# Seminar: A Minibinder Against Tyrosine Recombinase XerD

Our target was the tyrosine recombinase XerD from *Lactococcus*; the sequence shown may be just one domain of it.

Target sequence: MLKEYHKIQQVEAVKKETKQKAEIKNLSLVYRPITSPGHFLAFLILEFGLTFSEIQQLRWENFNWKFKILTVEKAGLKRVLPIRDKFALYTQRINNADELFTKSRQFLYLELKKYTDLTAKELREQYILQQVRAGKTVYELAEALGLSTTTTLEKYYK

Starting minibinder: MTERERRRHALVERGLNRILDPGASEAFRRLMEDVGLALASYAEVLQDRGASREEIEEKYQEFLRHTKDDVTPQEARIFRGMVEFLMAAM

Structure prediction before any mutation:
Amino acid sequence: MLKEYHKIQQVEAVKKETKQKAEIKNLSLVYRPITSPGHFLAFLILEFGLTFSEIQQLRWENFNWKFKILTVEKAGLKRVLPIRDKFALYTQRINNADELFTKSRQFLYLELKKYTDLTAKELREQYILQQVRAGKTVYELAEALGLSTTTTLEKYYK
Amino acid sequence: MTERERRRHALVERGLNRILDPGASEAFRRLMEDVGLALASYAEVLQDRGASREEIEEKYQEFLRHTKDDVTPQEARIFRGMVEFLMAAM
Repeated sequence: MLKEYHKIQQVEAVKKETKQKAEIKNLSLVYRPITSPGHFLAFLILEFGLTFSEIQQLRWENFNWKFKILTVEKAGLKRVLPIRDKFALYTQRINNADELFTKSRQFLYLELKKYTDLTAKELREQYILQQVRAGKTVYELAEALGLSTTTTLEKYYK
Repeated sequence: MTERERRRHALVERGLNRILDPGASEAFRRLMEDVGLALASYAEVLQDRGASREEIEEKYQEFLRHTKDDVTPQEARIFRGMVEFLMAAM
């Protein structure tokens, strides 16, 4: 079951109740039907931990709705991330004419700024904090982020 | 790419070469590769947490059941074949 798959990716937090360090924000409004390019952009970063560069390389073919997987490529290397069932519902209302994936970094920056005061870097940090709270090991998280080492993540696992 | 990731990709490639029809399109091959990588990665997480071979197989059977009505007969056959291949390689 896809829910169990996501649950197992969310390791128990018993070893990593480290949420006293950086502040997790209430971002529940992001997990609602998408209303704008900036909203979709924030959702992609929060749900998948993606950078602007990775988002710019996405195509709709990378989202497989039958198997509930997203394929992300970075520097010719591929990783596969689960898509939660509710994500499909959030994106069903996005008009095809409004594809983020073909837009410049300046466009992405400006659309995100219209939607939220948080930068892409801050949103990606929120993804990291949520995964740590959920009990992901530093190695699982590095893999989910497409990182070859764990060095930049170590501060979250003191 | 880490050594674990390299081994995972190599394993999935071997499985697809054995299972995938010779006439399959590049798009279909890419799809089934992605599915195979997801399955292999899932097993790795379960193994890291101490799951037995039998527990992993049951999770794979659960995945098969949940996708059955959404996939074509060809997709289902390749999916089952990949599951069998990955279990045998364990």

Every structure and every outcome here was computed, not measured: each effect came from comparing how a structure prediction model scored the interface before and after a change.

## H9Q

The first design replaced H9, in the binder's first helix, with glutamine. If H9Q was made, binding to the target was predicted to be better. In the starting design, the H9 side chain hydrogen-bonded to the backbone of the target's K78, on a strand. Q9 kept that bond, so the contact itself doesn't explain the gain. Nearby, the binder's M1 now packed against the target's A142, and R6 against L77, while K59 lost a salt bridge to the target's E4. Perhaps the uncharged, polar glutamine simply suited this spot a little better. H9Q was carried forward as the new baseline.

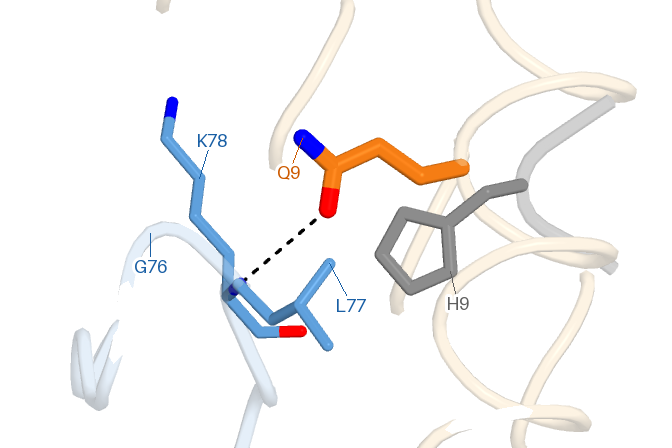
H9Q in close-up, with the old side chain in gray, the new one in orange, and the target's G76, L77 and K78 in blue. Each close-up shows one of several predicted models, with close polar atoms joined by dashes; the discussion ignores those that don't recur across predictions.

## L37F

Next came L37F, in the binder's second helix. Swapped into the baseline, this mutation was predicted to impair binding to the target. L37 lay against the target's K78 and V80, two neighbors on a strand, and F37 still covered both. What changed was the surroundings: M1 lost A142, R6 lost L77, and Q9 traded its bond to the K78 backbone for one to the K78 side chain. A plausible reading is that the larger aromatic ring fitted less well and disturbed the contacts around it. The baseline stayed as it was.

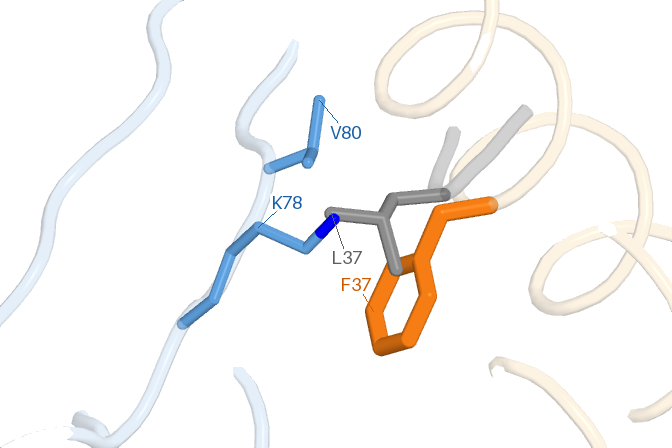
L37F in close-up, with the target's K78 and V80.

## Q9H and E33R

This design combined two mutations: Q9H, which restored the original histidine, and E33R, in the second helix. The model suggested that the pair left affinity for the target far lower than before. In the baseline, Q9 held the K78 backbone and E33 formed a salt bridge with K78. Afterwards neither new side chain had a lasting contact, and the binder sat in a different pose. Histidine had already been seen at position 9 in the starting design, which ranked below the baseline but kept its bond to K78. That makes E33R the likelier source of the larger drop, since it set a positive charge where a negative one had faced a lysine. The baseline was unchanged.

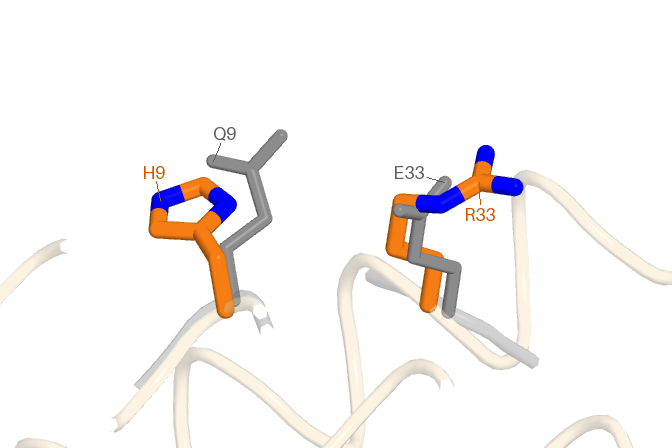
Q9H and E33R in close-up, the old binder laid onto the new pose; no target residue is close enough to be drawn.

## M1S, R4L and E75Q

Three mutations went in together: M1S at the binder's first residue, R4L in helix 1 and E75Q in helix 4. If all three were made, binding to the target was expected to be poorer. M1 had covered a broad patch of the target, A142, E143, L147, S148 and T149. S1 packed only on S148, though it gained a hydrogen bond to the L147 backbone, and T2 gained one to S148. R4 had hardly met E143, and L4 now rested on it. E75 had paired with the target's K66, and neutral Q75 lost that contact. Less greasy cover and one less salt bridge may both have mattered, but the design can't separate them. The baseline held.

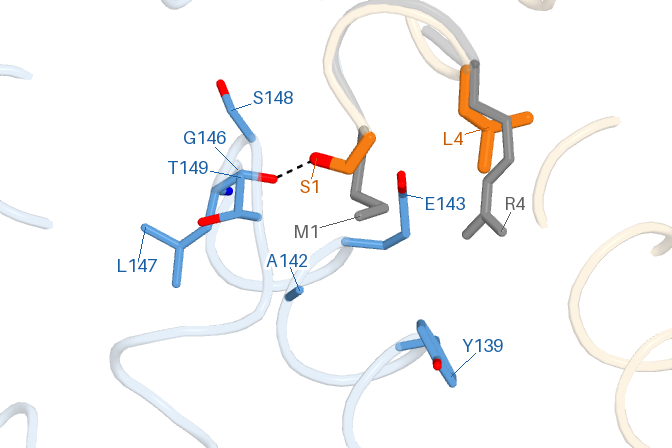
M1S and R4L in close-up, with the target's Y139, A142, E143, G146, L147, S148 and T149.

## R4W

Here position 4 was changed alone, from arginine to tryptophan. Swapped into the baseline, R4W was predicted to impair binding to the target. R4 had only grazed the target's E143, and W4 made no lasting contact at all. Elsewhere the listed changes looked harmless or even helpful: the binder's S41 gained a hydrogen bond to E143, and E5 no longer sat near that like-charged residue. The contacts therefore don't explain the result. The baseline remained in place.

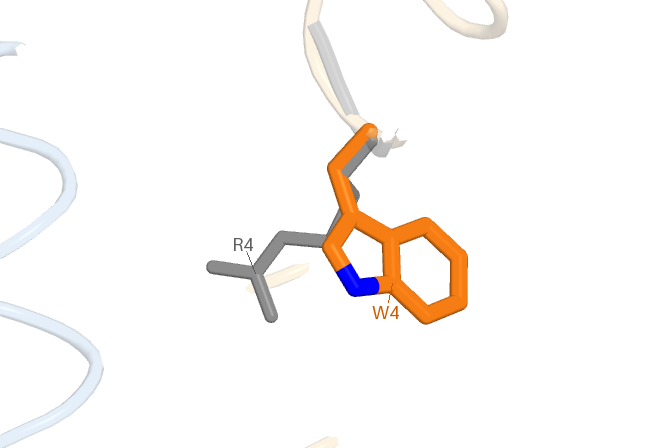
R4W in close-up, the old binder laid onto the new pose; no target residue is close enough to be drawn.

## A38F, D70W and E75W

This design put three large aromatic residues into the binder: A38F in helix 2, D70W in helix 3 and E75W in helix 4. The model suggested that the trio left affinity for the target far lower. A38 had nestled against the target's I69 and V80. D70 had packed on K66 and bonded to it through its own backbone, and E75 had paired with the same lysine. With the mutations, the prediction no longer settled on a trustworthy pose, so the new contacts can't be read. Bulk at a small site and the loss of two negative charges near a lysine are both reasonable suspects. The baseline was kept.

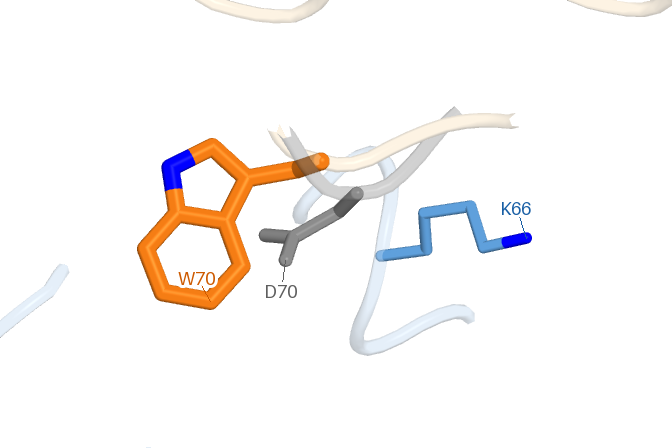
D70W in close-up, the variant laid onto the earlier design's pose, with the target's K66.

## E33L

Now E33 was changed by itself, to leucine. If E33L was made, binding to the target was likely to be poorer, according to the prediction. The baseline's E33 formed a salt bridge with the target's K78. L33 had no lasting contact with the target, and the binder took up a different pose. Leucine carries no charge to offer a lysine, which probably accounts for at least part of the loss. The baseline did not move.

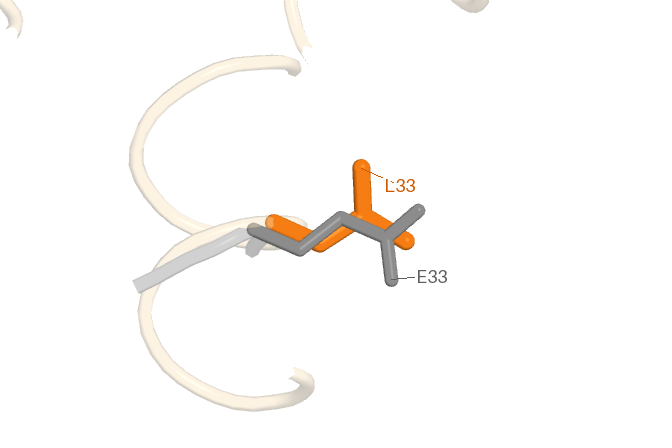
E33L in close-up, the old binder laid onto the new pose; no target residue is close enough to be drawn.

## Q9Y, D34E and T72V

The next three mutations were Q9Y in helix 1, D34E in helix 2 and T72V in a loop. Swapped into the baseline together, they were predicted to impair binding to the target severely. Q9 had held the K78 backbone. D34 had done double duty, with a hydrogen bond to T71 and a salt bridge to K78, while T72 had scarcely met K66. The variant gave no dependable pose. D34E keeps the negative charge but is longer, and Q9Y is much bulkier, so size may have been the trouble at either site. Which one mattered is unknown. The baseline stood.

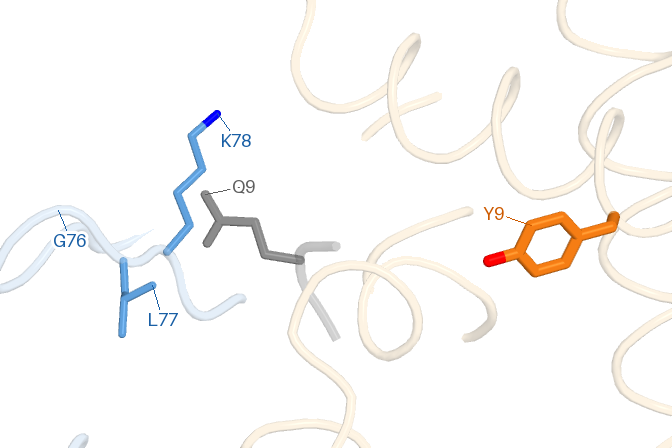
Q9Y in close-up, the variant laid onto the earlier design's pose, with the target's G76, L77 and K78.

## E33P, V35F and F79W

This design joined E33P and V35F, both in helix 2, with F79W in helix 4. The model suggested that the combination left affinity for the target far lower. E33 had paired with K78, V35 had packed on the target's F67, and F79 had just brushed that same phenylalanine. No reliable pose came back. Proline tends to disrupt a helix, and it also removed the charge facing K78, so E33P is a fair suspect, though the two larger aromatics can't be cleared. The baseline was retained.

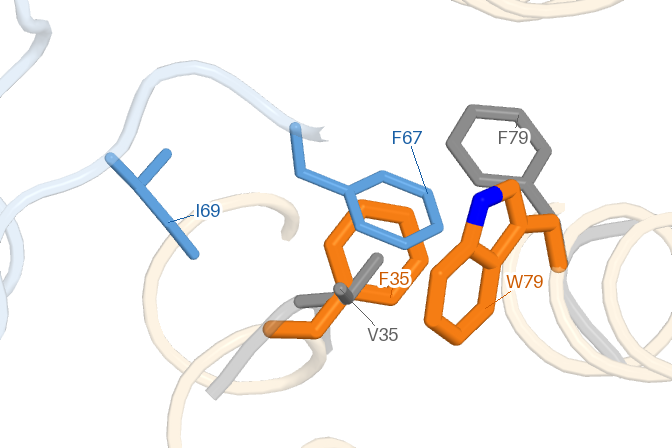
V35F and F79W in close-up, the variant laid onto the earlier design's pose, with the target's F67 and I69.

## R49L

R49, in helix 2, was then changed alone to leucine. If R49L was made, binding to the target was predicted to be far poorer. R49 had formed a salt bridge with E140, on a target helix. L49 only skimmed T137 and E140, and the binder's L37 lost its contact with V80. The likely reason is simple: leucine can't answer a glutamate's charge. The baseline was not replaced.

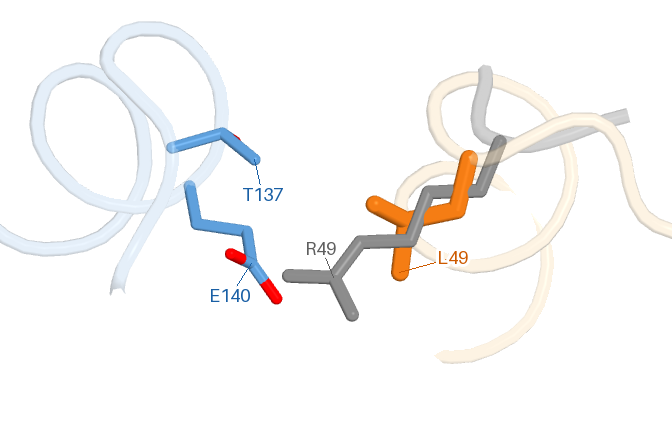
R49L in close-up, the old binder laid onto the new pose, with the target's T137 and E140.

## E33L, A38V and R49K

Three helix 2 mutations were combined here: E33L, A38V and R49K. Swapped into the baseline, they were predicted to impair binding to the target badly. Before the change, E33 paired with K78, A38 packed on I69 and V80, and R49 paired with E140. Afterwards the pose could not be trusted. E33L had been unfavorable alone, and its lost charge probably contributed again. R49K kept a positive charge, so this design can't say whether lysine would serve there. The baseline carried on.

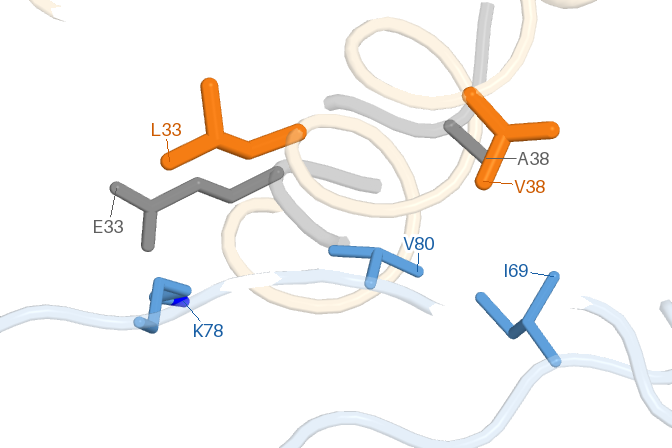
E33L and A38V in close-up, with the target's I69, K78 and V80.

## D34W and L37W

This design placed two tryptophans in helix 2, D34W and L37W. The model suggested that they left affinity for the target far lower. D34 had bonded to T71 and paired with K78, while L37 had packed on K78 and V80. With both replaced, the model found no convincing pose. Tryptophan at 34 gives up the negative charge, and at 37 it is larger even than the phenylalanine that had already looked unfavorable. Either could be responsible. The baseline was untouched.

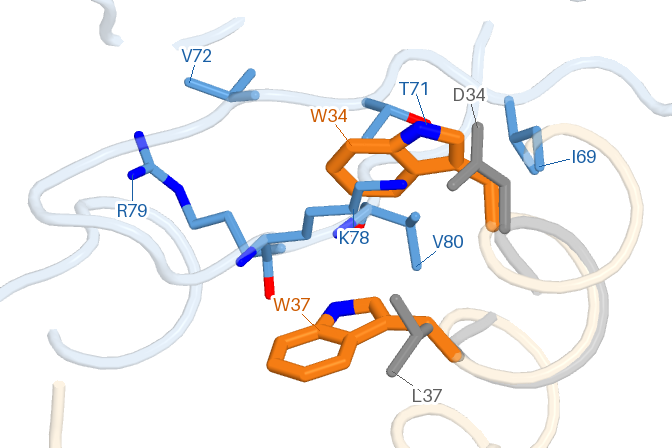
D34W and L37W in close-up, the variant laid onto the earlier design's pose, with the target's I69, T71, V72, K78, R79 and V80.

## E5M and V71I

Two mutations came next: E5M in helix 1 and V71I in a loop. If both were made, binding to the target was expected to be far better. E5 had sat near the target's E143, two negative charges side by side. M5 instead packed on L77, R79 and E143. V71 had rested on K66 and F67, and I71 did the same. M1 also gained Y139, while L31 lost its packing on F67. Swapping a repelled charge for a greasy side chain is the natural explanation, but V71I was never tested apart from it. Both mutations entered the new baseline.

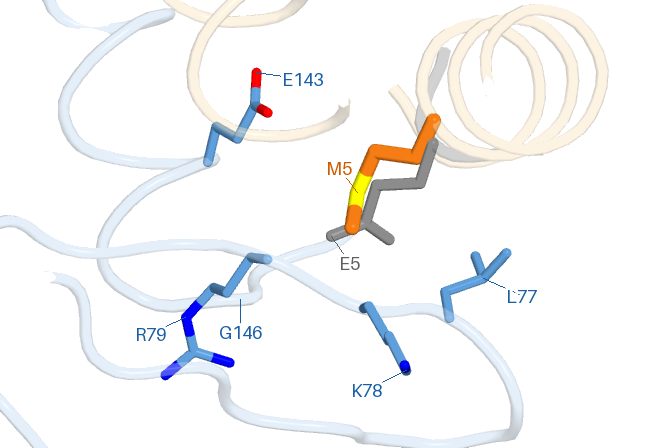
E5M in close-up, with the target's L77, K78, R79, E143 and G146.

## R49E

Position 49 came up again, now as R49E. Swapped into the baseline, this mutation was predicted to impair binding to the target severely. The old arginine paired with E140. The new glutamate found a hydrogen bond to T137 and packed on T137 and Y139, yet it also sat beside E140 with the same charge. M1 lost Y139 and A142, though L31 regained F67. Repulsion between the two glutamates probably outweighed the new contacts. The baseline stayed put.

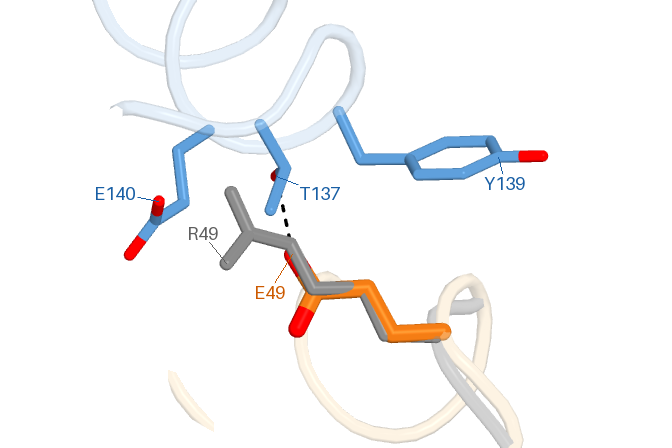
R49E in close-up, the old binder laid onto the new pose, with the target's T137, Y139 and E140.

## L31Y, D34G and I71L

This design held three mutations: L31Y and D34G in helix 2, and I71L in the loop. The model suggested that the set left affinity for the target lower than before. L31 had lightly touched N64 and F67, and Y31 packed on both. I71 had covered K66 and F67, while L71 reached only F67. D34 had bonded to T71 and paired with K78, whereas G34 merely grazed I69, T71 and V80. Glycine has no side chain to replace those polar contacts, which may have cost more than Y31 gained. The baseline survived.

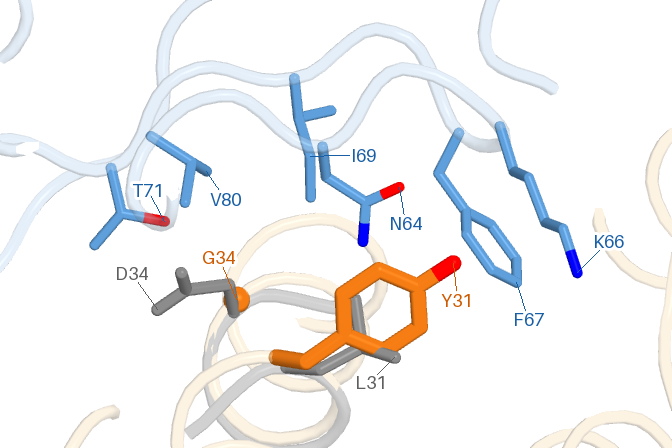
L31Y and D34G in close-up, the old binder laid onto the new pose, with the target's N64, K66, F67, I69, T71 and V80.

## L31E, D70K and F79L

Another three mutations followed: L31E in helix 2, D70K in helix 3 and F79L in helix 4. If they were made together, binding to the target was likely to be better, by the model's estimate. L31 had only lightly met N64 and F67, and E31 both hydrogen-bonded to N64 and packed on F67. K70, like D70 before it, hardly engaged K66. L79 kept the packing on F67 that F79 had provided, and the binder's F63 joined in there. A polar side chain beside the polar N64 is a sensible partial explanation, but the credit can't be divided. All three mutations were carried forward.

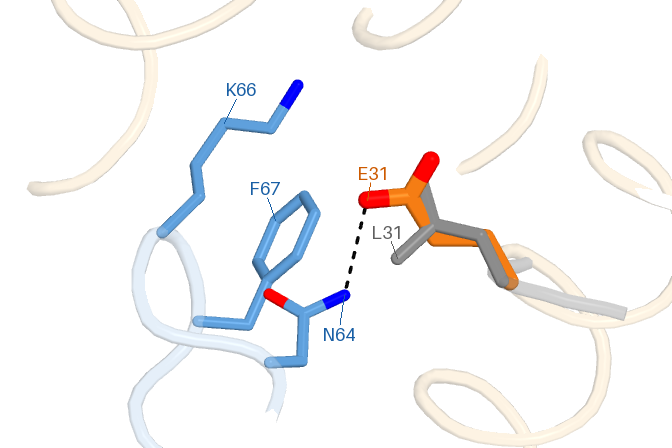
L31E in close-up, with the target's N64, K66 and F67.

## The Final Design

That last design was the overall best, predicted to bind far better than the starting one, with a confidently modelled interface. It carried H9Q, E5M, V71I, L31E, D70K and F79L.

Final sequence: MTERMRRRQALVERGLNRILDPGASEAFRREMEDVGLALASYAEVLQDRGASREEIEEKYQEFLRHTKDKITPQEARILRGMVEFLMAAM

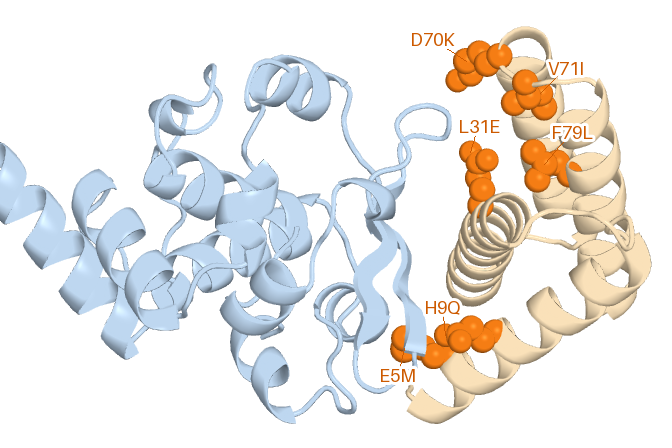
The whole final complex, with the target in pale blue, the binder in pale orange, and the side chains that differ from the start as orange spheres.

## What This Target Wants From a Binder

The predictions favored matching charge first. The target's E140 wanted a positive partner, and R49 supplied it: leucine and glutamate there were both far worse alone, while lysine was tried only in company. K78 wanted negative partners. E33 was one, and leucine in its place was unfavorable alone. D34 was the other, also bonding to T71, and every design that changed it fell, though always alongside other mutations. E75, facing K66, carries the same tentative lesson.

The second need was greasy cover of modest size. M5, with M1 nearby, packed on L77, and removing the negative charge from position 5 probably helped. Around F67, the final design used V35, F63, I71 and L79. L37 did better than phenylalanine, and A38 sat in a tight spot where larger residues appeared only in losing combinations.

Polar side chains suited two more places: Q9 at the K78 backbone and, less certainly, E31 beside N64.

What to avoid, then, is a like charge facing E140 or K78, the loss of a salt bridge, and bulky aromatics along the middle of helix 2. R4 is best left alone too, although its contacts don't show why.